Target, a methyltransferase: MIEVDGIKTFSNKQALDALAELAAAVPADQAIVEVGVYRGGSLRTIALRASAHVYGVDTWGLEGAYASGSESAANYGIDNMMIAQRAVAELPHVTLVRAFSADAAHDYDGPTIGLLYVDGEHTYDAVLTDFHAWRPYLAPEAVVAFDDYRASHRAVVDAVRRLVRDGHLTAPSVAGGRLAVCQRAQRDLGE

Starting minibinder: MSEIVKIEVTVREDDTDEEYDNVFETEVKGADKVVVSKNGIVTIKNANGNTLLKFRVRRRRRR

Predicted starting complex, target first:
């Protein structure tokens, strides 16, 4: 864990520096979407370098307040959202979206996406769901990055490998031992 | 000076079987407008028209 302008962030400098460089490369008339924001450390890193509009998508406890104990989880979600709001408050090109990823994608009305950063739930199905929900909006030259692409998160590794095998993405390069960086494969563009 | 806008969503109780997601309280520095679409999408914008926060009020999944 490191701090980004005082925000505790589950990442490392090399991975965040790579993400910042990817953000800087996105054309100003496209968008950047981050799925999984938490407190906004990576989102702020992206947004400080981006010319493009940036969307930060997270549930922030949206499914909370069910049965016993759920209210505590829901409250932590809103507290984290308020931290994220403060993290990007001075950056007018940032929109926070409190939603499940697939619902946010369904409702998406922004520009084509030049960078999709998948950092939501680290399960096989969640990674695939997040990619496929946002895939229709990707620019031909879009970069797709995935967090926690490492041995301790086999589900993420397997999901990314599935996307490569299925012809959607190129084989990843890895930054900071955890950030998989893919481009769209030629077959994905032909569809 | 920036204004802080408290957002609170109230759902009418005509349908007693329905619970809704995205009922919460937050502060939005710089908020100027709140736009609500007929399908329940809430958009909070600053004075320049930039969208700061977006969420949908929707029914919670039962069970």

The site spans a target helix carrying M81, M82 and Q85, a strand running from V94 to R98, and the acidic D107 and D109. The binder lays its fifth strand along the target's, backbone to backbone, while its second strand meets the helix. Nothing here is measured: structures and outcomes alike are computed predictions. Each mutant is compared with the baseline, the best design so far, and edited positions always belong to the binder.

Problem: Does F24H/E27D/R58K push predicted affinity up or down?

Solution: Down. On the second strand, F24 rests against target I78, M81 and R98, while E27 meets target M82 and Q85. H24 and D27 only graze the surface, and binder T26 loses target M81. Loop residue 58 gives up a faint contact with target D103. Smaller side chains may cover the helix less well, but no edit is isolated.

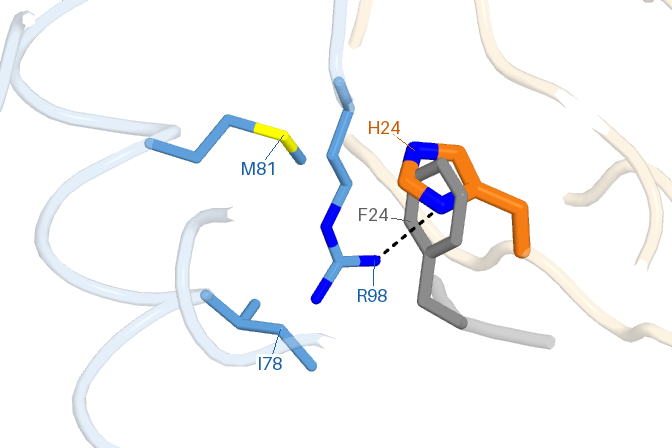
F24H beside target I78, M81 and R98, with the old side chain gray, the new one orange and target residues blue. Throughout, dashed lines are the polar contacts of just the one model drawn; a bond that most other predictions lack is treated as absent in the text.

Problem: Assume N22A is introduced. Is binding predicted to drop?

Solution: Yes, sharply, and the binder can no longer be placed reliably. N22, on the second strand, touches target L62 and hydrogen-bonds to target R98. Alanine lacks the amide, which probably helps anchor this pose.

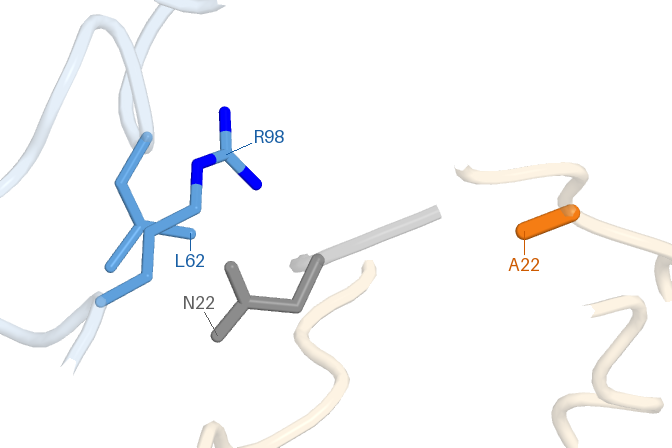
N22A laid onto the earlier pose, with target L62 and R98.

Problem: With E27Q/L52S/L53F, is the binder expected to become less sticky?

Solution: Yes, less sticky, and its placement is uncertain. Besides altering E27 at the helix, this changes the fifth strand, where L52 pairs with the backbone of target L96 and L53 leans against that residue. Replacing both leucines may unsettle the pairing.

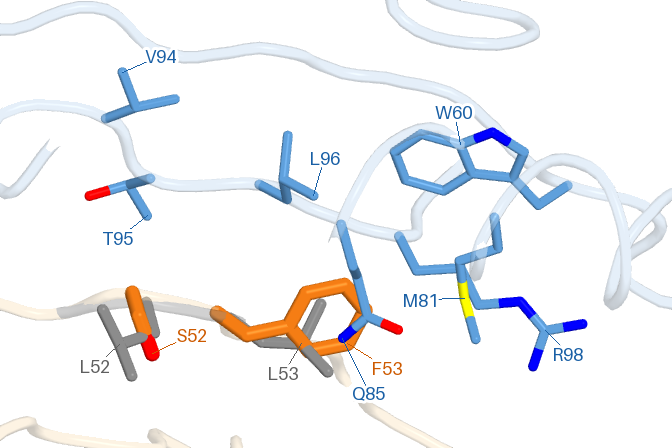
L53F and L52S near target V94, T95 and L96.

Problem: Tighter or looser predicted binding after E27A/K54N/F55H?

Solution: Much looser, with no dependable pose. On the fifth strand, K54 pairs with the backbone of target L96 and R98 and forms a salt bridge with target D109, while F55 lies against target R98. Losing the positive charge may hurt, though either other edit could too.

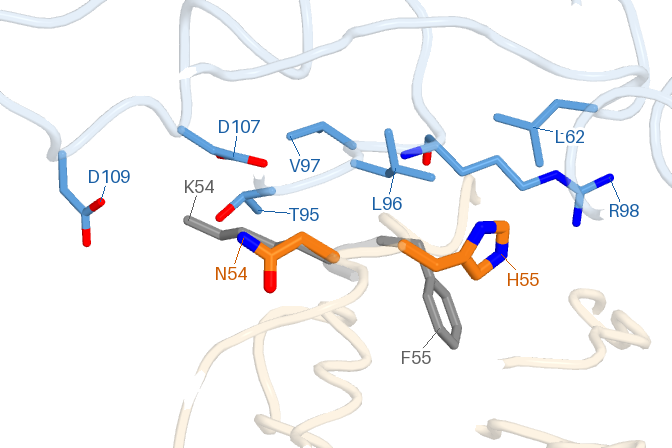
K54N and F55H near target L96, R98 and D109.

Problem: Does K54R compromise modelled recognition of the target?

Solution: No, recognition is essentially unaffected, and the edit is not kept. Arginine preserves the strand pairing and the bridge to target D109, suggesting that either long, basic side chain serves. Added contacts with target D107, and elsewhere with target R86 and A89, bring no clear gain.

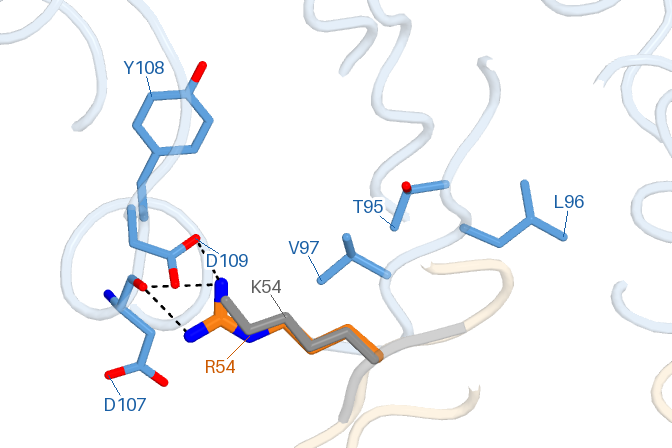
K54R with target L96, D107 and D109.

Problem: Which way does D21E/E25S/N50M move predicted affinity?

Solution: Far down, and the pose becomes doubtful. On the second strand, D21 hydrogen-bonds to target Y66 and E25 brushes target I78; loop residue N50 sits against target P92. We cannot tell which replacement is responsible.

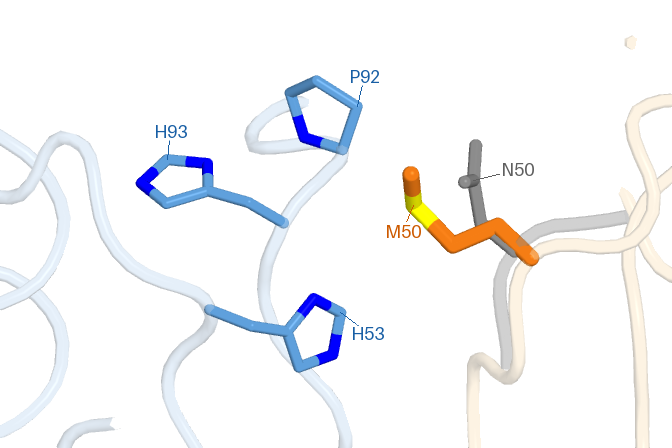
N50M near target H53, P92 and H93.

Problem: Suppose we make L52A/K54R/R60E. Is binding predicted to fall?

Solution: Yes, steeply, leaving no trustworthy pose. K54R is harmless alone, so suspicion falls on the others or the combination. Alanine at 52 could weaken the strand that pairs with target L96. R60, in the tail, has no stable contact, but reversing its charge may be unfavorable near an acidic patch.

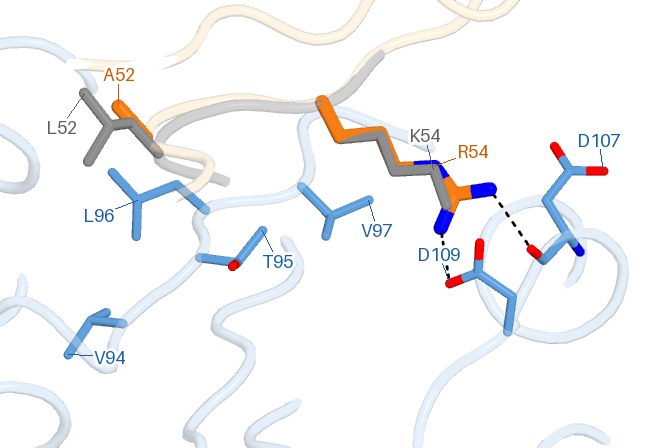
K54R and L52A near target T95, L96 and D109.

Problem: Does T26L/L52A/L53Q make the modelled binder less sticky?

Solution: Yes, far less, and where it sits is unclear. T26, on the second strand, touches target M81 and hydrogen-bonds to target Q85, which a leucine side chain cannot do. Both leucines facing the target strand at L96 also go. Every mutant replacing L52 has fared badly, though always alongside other edits.

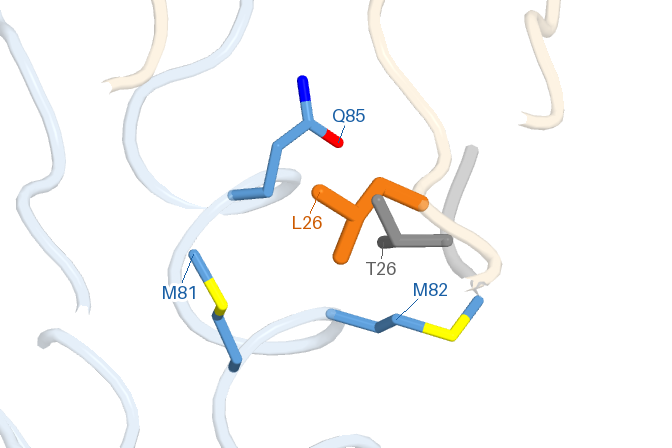
T26L with target M81, M82 and Q85.

Problem: Is binding expected to be tighter or looser after R60T?

Solution: Neither, really, so the baseline stands. Neither residue holds a lasting target contact from this tail position, and the positive charge seems dispensable here.

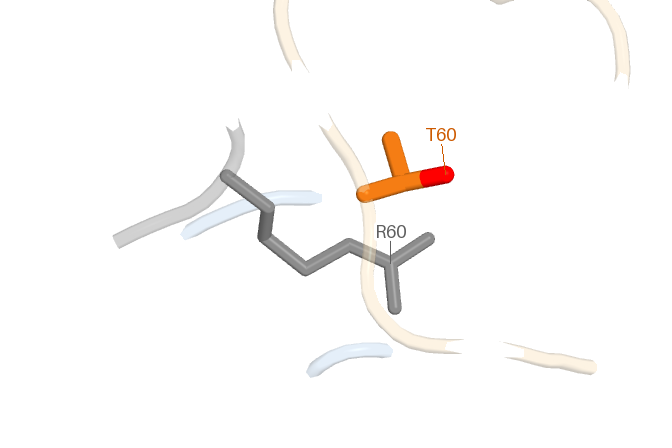
R60T with the old binder laid onto the new pose and no target residue close enough to draw.

Problem: Is predicted recognition compromised by T43R?

Solution: No, it improves greatly, and this mutant becomes the baseline. T43, on the fourth strand, makes no regular contact with the target. The long, positive arginine reaches target D109 to form a salt bridge, and binder K54 gains a hydrogen bond to the backbone of target D107. Better charge matching is the likely reason.

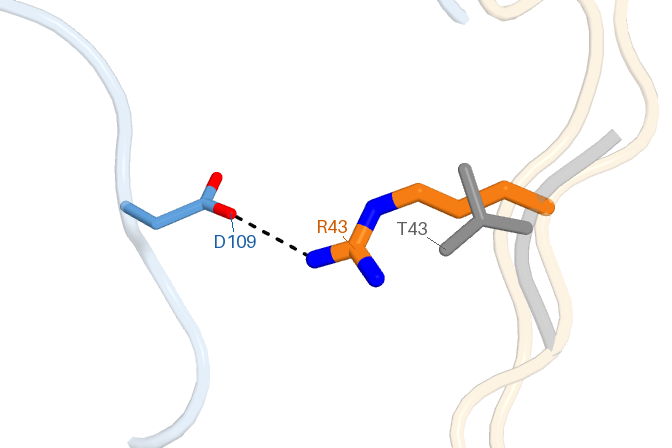
T43R with target D109.

Problem: Does F24V/E27I/K54H send predicted affinity up or down?

Solution: Down, a long way. V24 loses target I78 and M81 and only skims target R98. I27 keeps target M82 and gains a backbone hydrogen bond with target Q85, but drops the salt bridge E27 makes to target R86 in this baseline. H54 preserves the strand pairing and touches target V97, yet loses target D107 and D109. The lost charge pairs plausibly contribute.

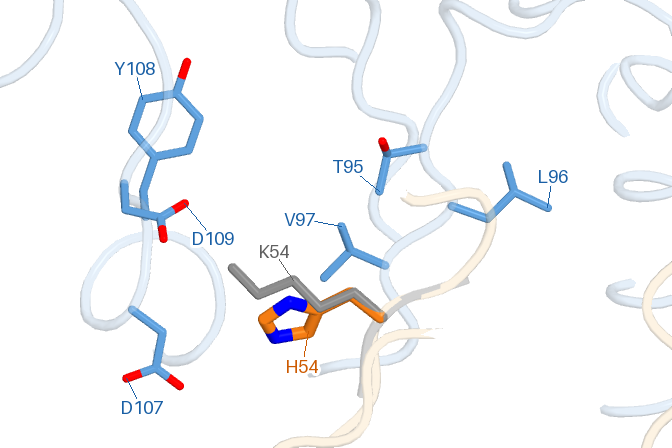
K54H near target V97, D107 and D109.

Problem: Assume D21H/F24H/K29L is introduced. Is binding predicted to drop?

Solution: No, it is predicted to rise, giving a new baseline. All the edits lie on the second strand, and the pose shifts. Position 21 is out of contact before and after, and H24 gives up the contacts of F24. L29 keeps the backbone hydrogen bond to target Q85 and trades target A89 for a seat against Q85 and R86. Binder I4 gains target M82, while binder T26 loses target M81. Leucine may suit the neighborhood of a target arginine better than lysine does, but the credit cannot be divided.

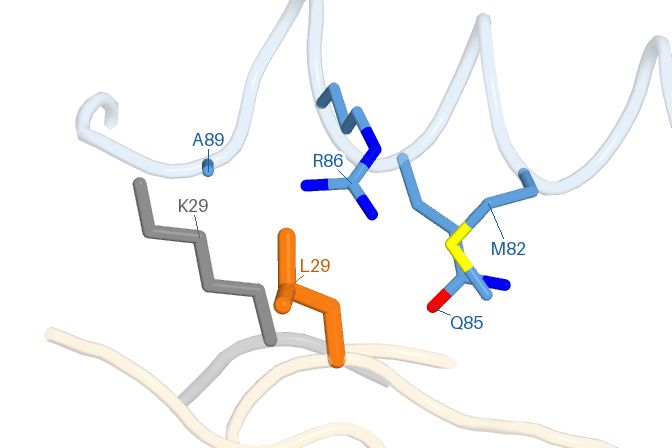
K29L near target Q85, R86 and A89.

Problem: With F55M, is the binder expected to lose stickiness?

Solution: No, it is about equally sticky, and F55 stays. In this pose either side chain merely grazes target R98 from the fifth strand, so the ring appears unnecessary.

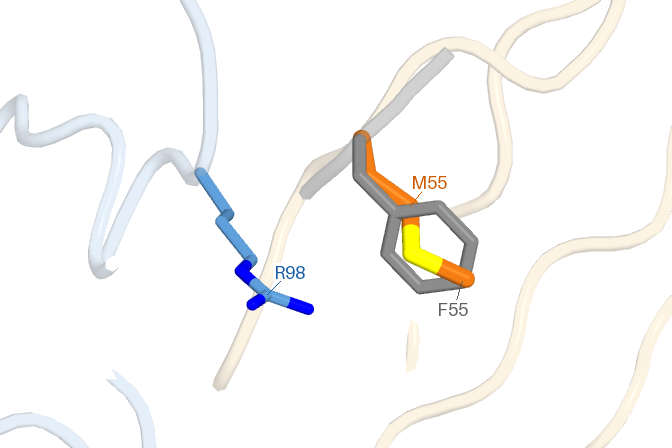
F55M with target R98.

Problem: Tighter or looser modelled binding after N50H?

Solution: Neither, and the baseline holds. Histidine rests against target P92 as asparagine does, so this loop contact seems to accept either polar residue.

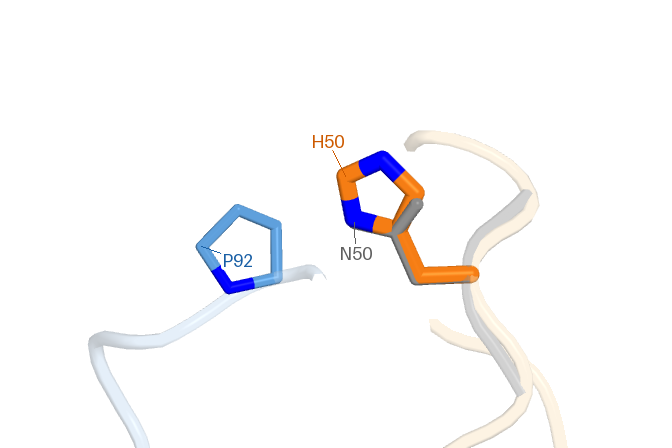
N50H with target P92.

Problem: Does L29W/T51S/L53I compromise predicted recognition?

Solution: Yes, severely, and the pose moves. The bulky W29 keeps its backbone bond to target Q85 but lies against target R86 and A89. In the loop, S51 retains the backbone bond to target T95 without threonine's snug contact. I53 keeps target M81 but trades L96 for Q85. Binder I4 and N50 lose target M82 and P92, despite gains by binder H24 and E27. The new shapes may pry the binder from its seat.

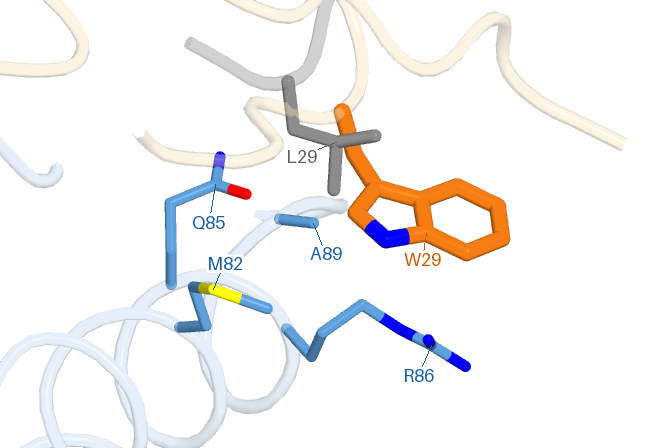
L29W near target Q85, R86 and A89.

Problem: Does T26V push expected affinity up or down?

Solution: Neither direction, it seems, and the edit is set aside. On the second strand, a faint contact with target M81 gives way to a faint one with target R98. The threonine hydroxyl appears to matter little in this pose.

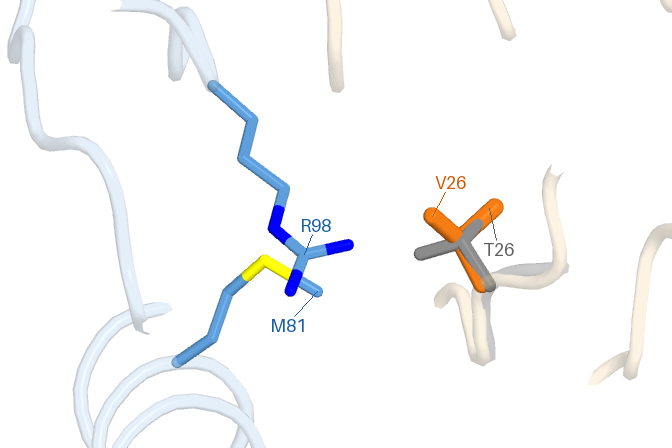
T26V with target M81 and R98.

The best design carries D21H/F24H/K29L/T43R and is predicted to bind far better than the start, with a confidently modelled interface: MSEIVKIEVTVREDDTDEEYHNVHETEVLGADKVVVSKNGIVRIKNANGNTLLKFRVRRRRRR

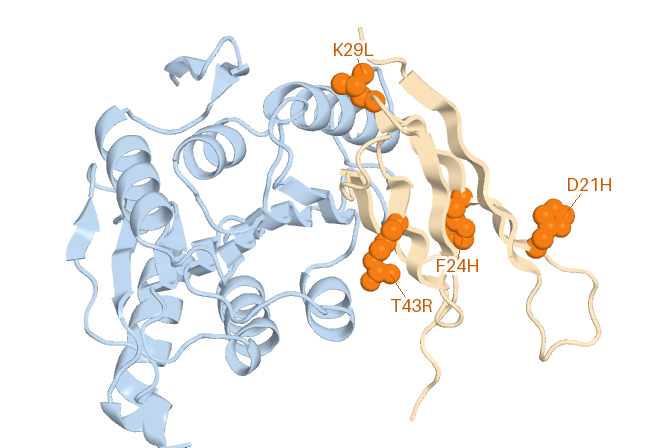
The final complex, target pale blue and binder pale orange, with side chains that differ from the start as orange spheres.

The predictions favor a binder that pairs its backbone with target L96 and R98 through positions 52 and 54, and offers long, positive side chains to the acidic patch. R43, the clearest single gain, and K54 meet target D109, while R56 meets target D107. Binder R60 also ends up engaging target D103, H106 and D107, although it was dispensable earlier.

Against the target helix, the predictions favor aliphatic side chains: binder I4 at M82, L53 at M81 and L29 at Q85 and R86. Binder I41 and T51 add close contacts with target D107 and T95. Positions 26, 50 and 55 tolerate modest substitutions.

Avoid alanine at 22, which is costly in the starting pose even though N22 is absent from the final interface. Be wary of removing the charge at 54, replacing L52 or L53, or putting tryptophan at 29; these warnings are less certain, because each comes only from mutants with several edits.